The target is an acetyltransferase from Cyanobacteriota.

Target sequence (residues written without a prefix): MANSDNATPDTNDITPQDVADTIEELQQYRERLLNETLNTAQRAKMKKSAVLKKLEPELERIDAILEQLRNRQAELTQNN

Starting antibody Fv (heavy chain H: and light chain L:, each numbered sequentially): VH: QVQLVQSGAEVKKPGASVKVSCKASGYTFELYIMHWVRQAPGQGLEWMGEIFPLNDETNYNEKFKSRVTMTRDTSTSTVYMELSSLRSEDTAVYYCARFDFLLSSLLWGQGTTVTVSS VL: DIQMTQSPSSLSASVGDRVTITCRASQGVLFLLAWYQQKPGKAPKLLIYSASKLETGVPSRFSGSGSGTDFTFTISSLQPEDIATYYCQQSLLLPFTFGQGTKLEIK

Modelled complex:
């Protein structure tokens, strides 16, 4: 475990850090979608709720992926 | 660093099936969505579907849903796309592509030419 | 499904010219719009993501603008190596959809 070389990792050797890195990437994407969408609505003087409604299907898809990633993270970190 | 390497060209007769493979490297295979997109000769790009290798969940374009199956083998970091009941209009280059969350866009394999002719 | 319509379908220009390609979505796609370059026999290559952001390693002569339904892709000074077909793509809703492509040639 400590300093062991994972020079040939395969899909059966997913680490908690691998999952954490992917969660961070997806959270950054989600946050960017929200921020840029709200900034666009503000500049165009559009209702934020109307613009967020258009983004809702993508946010729901992202959140479903995040749920699966977090479940896997919990499974991996529960191992002693 | 990320690489998607696809299987070689295929020639098929109408009514047959084809199974194209896409081997991924340079990232943690199970954790990212893989897509399939095709391009008929001289034509544009058409999204066929996606698979999440972590849980084997798929979403297919309705146009192909009755004929397409996407699977994966986590031990080889490989995604497969199988298209059945082939017709001549299925002649195309078939691409696997990984969605990059930070770019909000696709990173593509080299493509696999499938020719369907009598 | 969200239809993406590119204009023009083909275009001839001289080296050094400013080239503009447009892409219109049948419904708003916010900023979730990418531009790809495809050379013969090759896979598409990402140039612009999120409507206006330049991918790493892409020359600064390429740019994108727009949001919602109307998007523009520009090459500020055409180079010989820019001969390709260009595609826009929306990623707001599945199925992901692409414009029909714009074939760019040198005069």
């Amino acid at each position: 475990m400590a300093n062991s070389d994972n020079a040939t990792p395969d899909t059966n050797d997913i680490t908690p850090q691998d999952v954490a890195d992917t969660i961070e990437e997806l959270q950054q994407y989600r946050e960017r979608l929200l921020n840029e969408t709200l900034n666009t609505a503000q500049r165009a003087k559009m209702k934020k709720s109307a613009v967020l409604k258009k983004l809702e299907p993508e946010l729901e898809r992202i959140d479903a992926i995040l749920e699966q990633l977090r479940n896997r993270q919990a499974e991996l970190t529960q191992n002693n | 660093q990320v690489q998607l390497v696809q299987s070689g060209a295929e020639v098929k007769k109408p009514g047959a099936s084809v199974k194209v493979s896409c081997k991924a490297s340079g990232y943690t295979f199970e954790l990212y969505i893989m897509h399939w997109v095709r391009q008929a000769p001289g034509q544009g790009l058409e999204w066929m579907g996606e698979i999440f290798p972590l849980n084997d969940e798929t979403n297919y374009n309705e146009k192909f849903k009755s004929r397409v199956t996407m699977t994966r083998d986590t031990s080889t970091s490989t995604v497969y796309m199988e298209l059945s009941s082939l017709r001549s209009e299925d002649t195309a280059v078939y691409y696997c592509a990984r969605f990059d969350f930070l770019l909000s866009s696709l990173l593509w394999g080299q493509g696999t030419t499938v020719t369907v002719s009598s | 499904d969200i239809q993406m319509t590119q204009s023009p379908s083909s275009l001839s220009a001289s080296v050094g010219d400013r080239v503009t390609i447009t892409c219109r979505a049948s419904q708003g796609v916010l900023f979730l719009l990418a531009w790809y370059q495809q050379k013969p026999g090759k896979a598409p290559k990402l140039l612009i993501y999120s409507a206006s952001k330049l991918e790493t390693g892409v020359p600064s002569r390429f740019s994108g603008s727009g949001s919602g339904t109307d998007f523009t892709f520009t090459i500020s000074s055409l180079q010989p190596e820019d001969i390709a077909t260009y595609y826009c793509q929306q990623s707001l809703l599945l199925p992901f959809t692409f414009g029909q492509g714009t074939k760019l040639e040198i005069k």

All structures and binding outcomes here are computational predictions, and none has been measured.

The first step tests H:I33Y, and the binder carrying it is predicted to fall far short of the starting design. H:I33, in CDR-H1, rests against I65. Tyrosine keeps that contact and reaches R61, but H:L31 loses L69, and H:L54 loses both Q68 and L69. The larger ring probably props the neighbouring loops away from the helix, costing more than it adds.

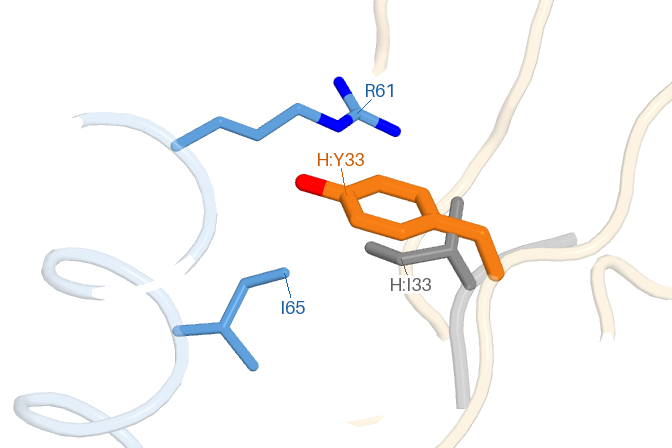
H:I33Y beside R61 and I65, with the old side chain in gray, the new one in orange and target residues in blue. Only one of the repeated predictions is pictured each time, with dashes for its possible hydrogen bonds; the text goes by what most predictions agree on, which may be fewer bonds.

If H:E50G, H:L54I and L:K53N go ahead together, the starting design is expected to remain the better binder. Glycine removes the salt bridge between H:E50 and R61. Isoleucine keeps the leucine's partners, Q68, L69 and R72, and gains a backbone hydrogen bond to R72, while asparagine removes a positive charge near R32. Contacts with I14 and E25 also thin out. The lost salt bridge is a plausible cause, but three simultaneous mutations leave the blame unsettled.

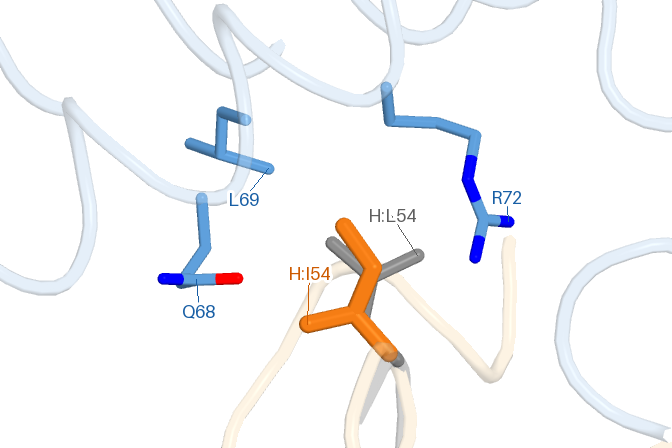
H:L54I with Q68, L69 and R72.

For the H:F99A variant, predicted binding is worse. H:F99, in CDR-H3, lies against Y29, and alanine is too short to reach it. H:T28 gains a hydrogen bond to D18, but H:D100 now sits near the like-charged E25. The contact between the two aromatic side chains appears worth keeping.

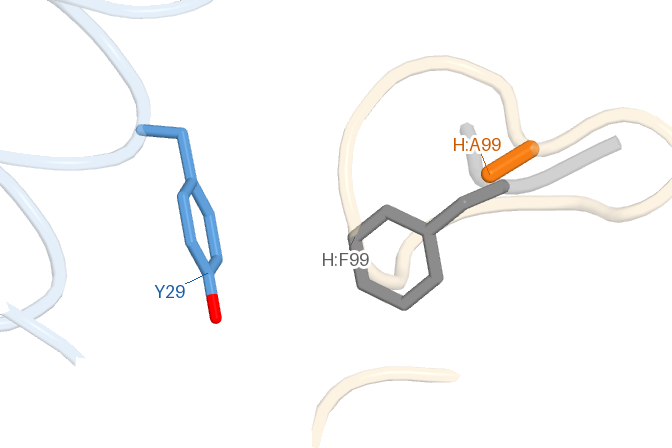
H:F99A with Y29.

With H:L31F, the binder is predicted to do far worse than the starting design. H:L31 nestles among I14, D18, V19, T22 and L69. Phenylalanine touches all of these and R72 too, yet H:T28 comes away from D18 and H:F101 from E25. The site seems sized for leucine, so a longer list of contacts need not mean a better fit.

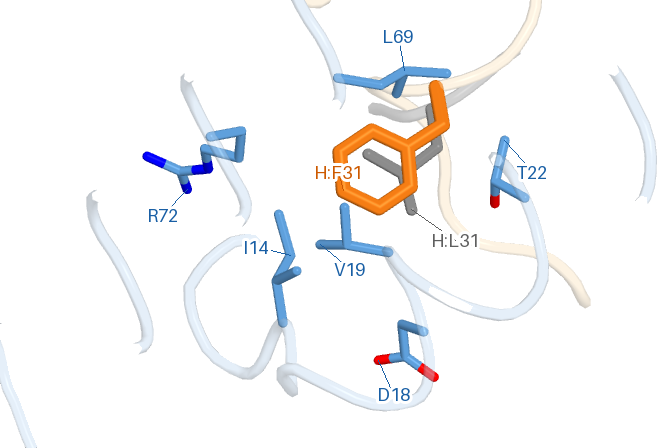
H:L31F among I14, D18, V19, T22, L69 and R72.

Making H:Y32S, L:F31Y and L:L32W together should, by the prediction, roughly match the starting design. Serine gives up the hydrogen bonds and packing that H:Y32 has with T22 and E25. In CDR-L1, the new tyrosine keeps E36 but loses L33, while tryptophan extends from L33 to Y29, R32 and E36, hydrogen bonding to the last. Light-chain gains may offset heavy-chain losses, so we cannot conclude that H:Y32 is dispensable.

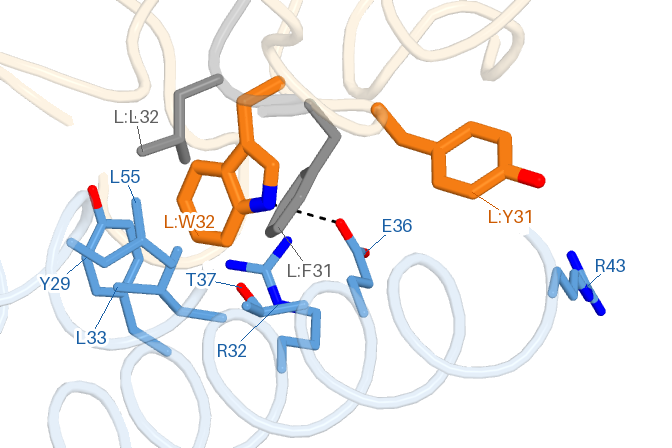
L:L32W and L:F31Y, with target residues including Y29, R32, L33 and E36.

The modelled interface of the H:L54S variant binds far worse. H:L54, in CDR-H2, covers L69 and lies along Q68 and R72. With serine, the complex has no reliable predicted arrangement, so there are no new contacts to read. A small polar side chain presumably cannot replace this hydrophobic anchor.

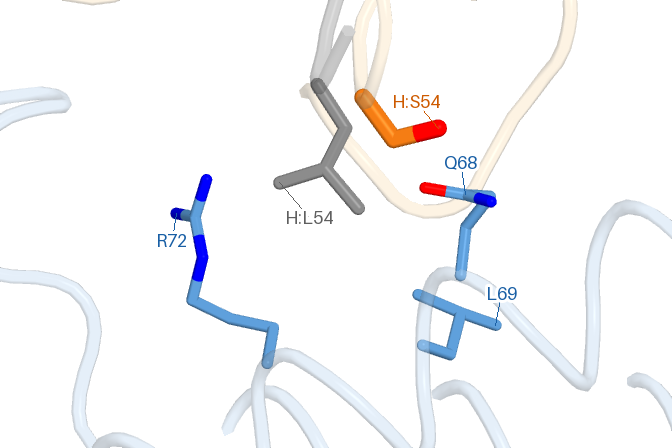
H:L54S laid onto the earlier design's pose, beside Q68, L69 and R72.

The binder carrying L:L30V is predicted to outperform the starting design. Leucine at this CDR-L1 position touches T37, whereas valine touches both E36 and T37. Elsewhere, L:L32 picks up Y29 and H:N55 picks up Q68. The shorter side chain may let the loop settle more comfortably against the helix. This variant becomes the best design so far, and the next step builds on it.

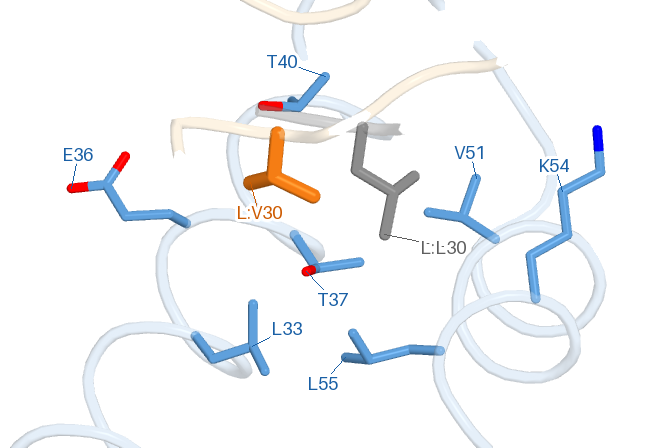
L:L30V with E36, T37 and neighbouring target residues.

If H:T28S, H:I33L and L:V30A are added, predicted binding stays about level with the best design so far. Serine loses the threonine's contact with I14 and only grazes D18. Alanine keeps T37 but lets go of E36. Leucine keeps I65 without the neighbouring losses seen with tyrosine, which suggests that H:33 accepts an aliphatic side chain of about the original size. None of the three is carried forward.

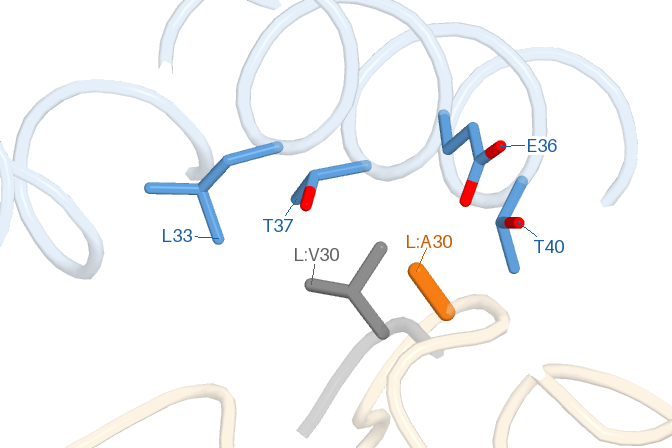
L:V30A with L33, E36, T37 and T40.

For L:L92Y, the computed interface binds much as before. L:L92, in CDR-L3, sits against the hydrophobic pair L33 and L55. Tyrosine preserves both contacts and adds a hydrogen bond to T37. That bond brings no clear gain, perhaps because it only replaces bonds to water, and the mutation is set aside.

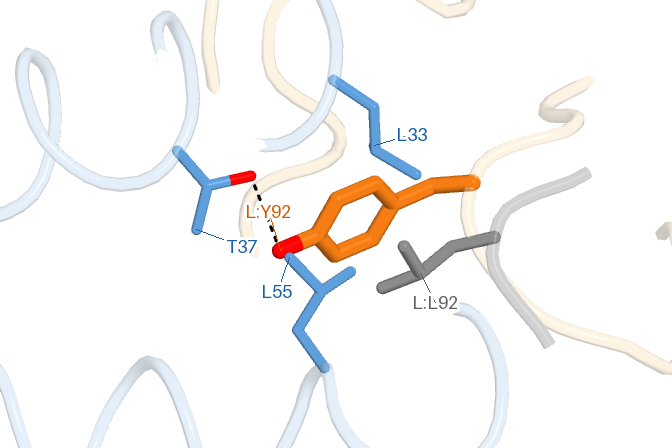
L:L92Y with L33, T37 and L55.

Carrying H:L54F, the binder is predicted to fall far behind the best design so far. Phenylalanine still meets Q68, L69 and R72, and H:N55 gains a hydrogen bond to Q68. However, H:E30 loses its salt bridge with R72, H:L31 loses L69 and H:F52 loses Q68. The ring seems to crowd out its neighbours. Read alongside the serine result, this suggests that H:54 needs the right size as well as hydrophobicity.

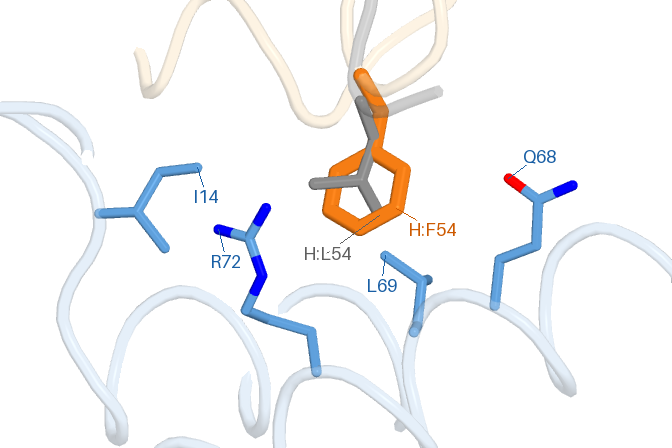
H:L54F with I14, Q68, L69 and R72.

Should L:F31M, L:S50R and L:L94A go ahead, the best design so far is expected to be much the better binder. Methionine keeps L33 and E36 but trades R32 for T37. Arginine replaces the hydrogen bond from L:S50 to R32 with a nearby like charge, although it also forms a salt bridge with E36. Alanine gives up the contact between L:L94 and R61. Repulsion and lost packing could both contribute, and this step cannot separate them.

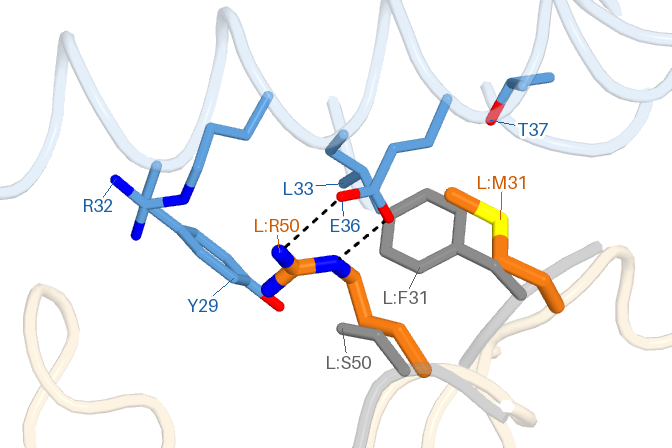
L:F31M and L:S50R with Y29, R32, L33, E36 and T37, the old binder laid onto the new pose.

The variant combining H:T28S, H:N55D and L:L92Y shows about the same predicted binding as the best design so far. Serine again only brushes D18, and aspartate rests against Q68 as asparagine does, though H:F52 loses that residue. Tyrosine covers L33 and L55, this time without the hydrogen bond to T37, so that bond appears to depend on its surroundings. These mutations are not kept.

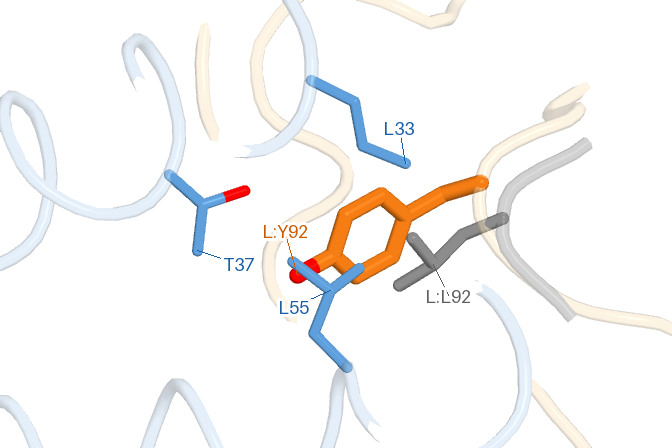
L:L92Y beside L33, T37 and L55.

A binder with H:E50W, L:S50Y and L:L94E is predicted to bind far less well than the best design so far. Tryptophan loses the salt bridge to R61 and finds no stable partner. Glutamate at L:94 might seem a natural replacement, but it hardly reaches R61. Tyrosine exchanges the hydrogen bond to R32 for contacts with Y29, L33 and E36. No single mutation is isolated, though every combination that gives up a contact from H:E50 or L:L94 to R61 fares worse.

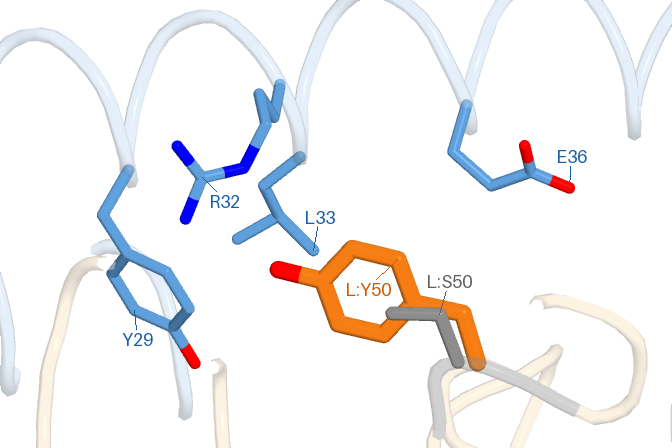
L:S50Y with Y29, R32, L33 and E36, the old binder laid onto the new pose.

If L:V30A, L:L32Q and L:L92Y are made together, the best design so far is predicted to be outperformed. Alanine keeps E36 and releases T37, which the new tyrosine now touches and hydrogen bonds to while still covering L33 and L55. Glutamine retains the leucine's contacts with Y29 and L33 and adds a hydrogen bond to Y29. H:S104 and the backbone of H:F101 gain hydrogen bonds to R32, while L:F31 moves from R32 and L33 toward T40.

It is tempting to credit glutamine, since the other two mutations appear in earlier neutral steps. But it is never tested alone, and the three may work together. All are carried forward as the best design so far.

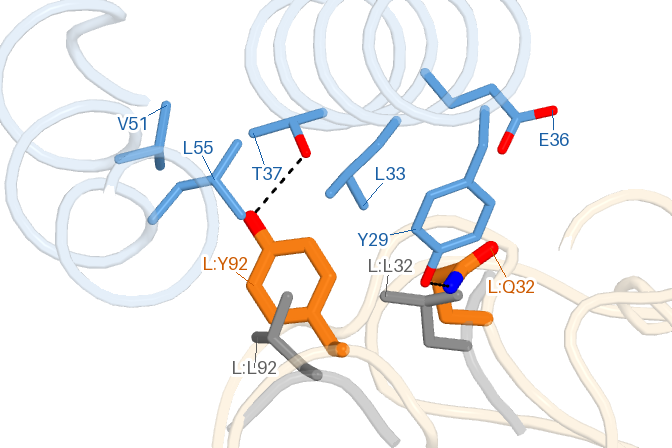
L:L92Y and L:L32Q with Y29, L33, E36, T37, V51 and L55.

For the L:F31S variant, predicted binding is essentially unchanged. Phenylalanine lies against E36 and T40, whereas serine only skims E36. Meanwhile, L:S67 gains a hydrogen bond to R43 and H:F101 regains E25. Either the ring contributes little in this design or those contacts compensate for it. L:F31 stays.

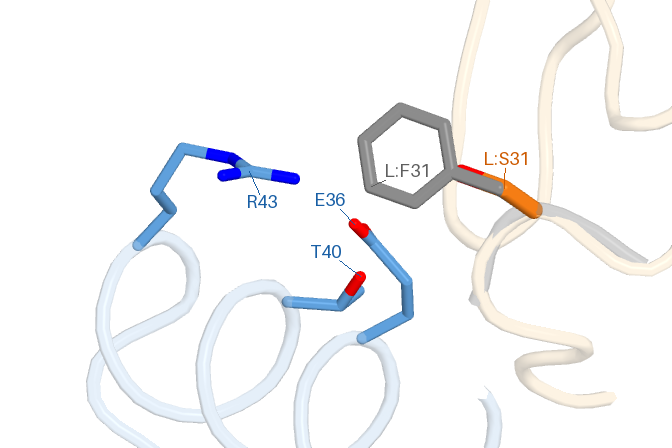
L:F31S with E36, T40 and R43.

With L:Y92K, the binder is predicted to trail the best design so far by a wide margin. Lysine keeps only L55, losing L33 and both the packing and the hydrogen bond at T37. A new backbone hydrogen bond from L:S91 to Y29 does not make up for this. Since leucine and tyrosine perform alike here, the likely problem is exchanging hydrophobic cover for a charge beside a nonpolar patch.

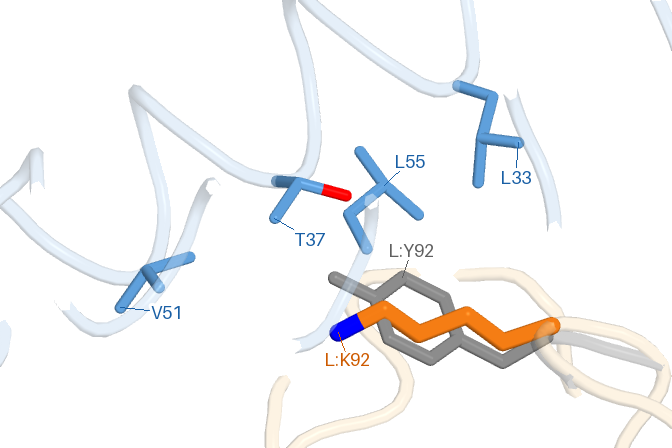
L:Y92K with L33, T37, V51 and L55.

The best design overall differs from the start by L:L30A, L:L32Q and L:L92Y. It is predicted to bind better than the starting design, and its interface is modelled with confidence.

Final sequence: VH: QVQLVQSGAEVKKPGASVKVSCKASGYTFELYIMHWVRQAPGQGLEWMGEIFPLNDETNYNEKFKSRVTMTRDTSTSTVYMELSSLRSEDTAVYYCARFDFLLSSLLWGQGTTVTVSS VL: DIQMTQSPSSLSASVGDRVTITCRASQGVAFQLAWYQQKPGKAPKLLIYSASKLETGVPSRFSGSGSGTDFTFTISSLQPEDIATYYCQQSYLLPFTFGQGTKLEIK

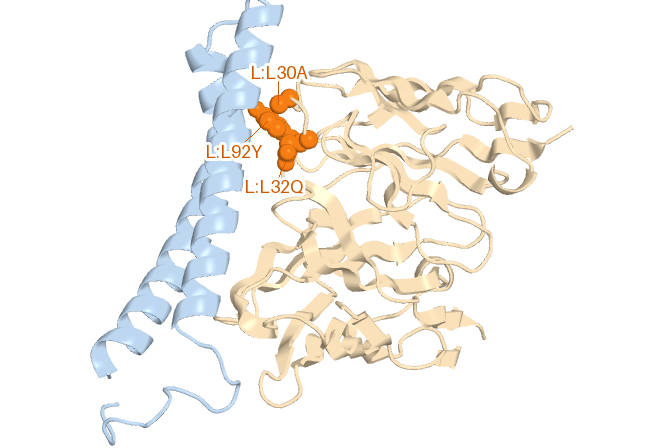
The whole final complex, with the target in pale blue, the binder in pale orange and the side chains that differ from the start as orange spheres.

Against this target, the predictions favor a heavy chain whose hydrophobic side chains fit closely: leucine at H:31 among I14, V19, T22 and L69, isoleucine or leucine at H:33 against I65, and leucine at H:54 beside Q68, L69 and R72. Aromatic rings are best avoided at all three, as is serine at H:54. They also favor keeping phenylalanine at H:99 against Y29. Less certainly, because the evidence comes from combined mutations, they favor keeping H:E50 and L:L94 on R61 and a small polar residue at L:50 near R32.

The light chain is where the predicted gains arise. It does best with a small side chain at L:30 near E36 and T37, and with leucine or tyrosine, rather than lysine, at L:92 over L33 and L55. Glutamine at L:32, hydrogen bonded to Y29, is favored in combination with L:A30 and L:Y92, while L:31 tolerates a much smaller residue. Throughout, the predictions favor side chains that fit without displacing their neighbours over those that simply touch more of the target.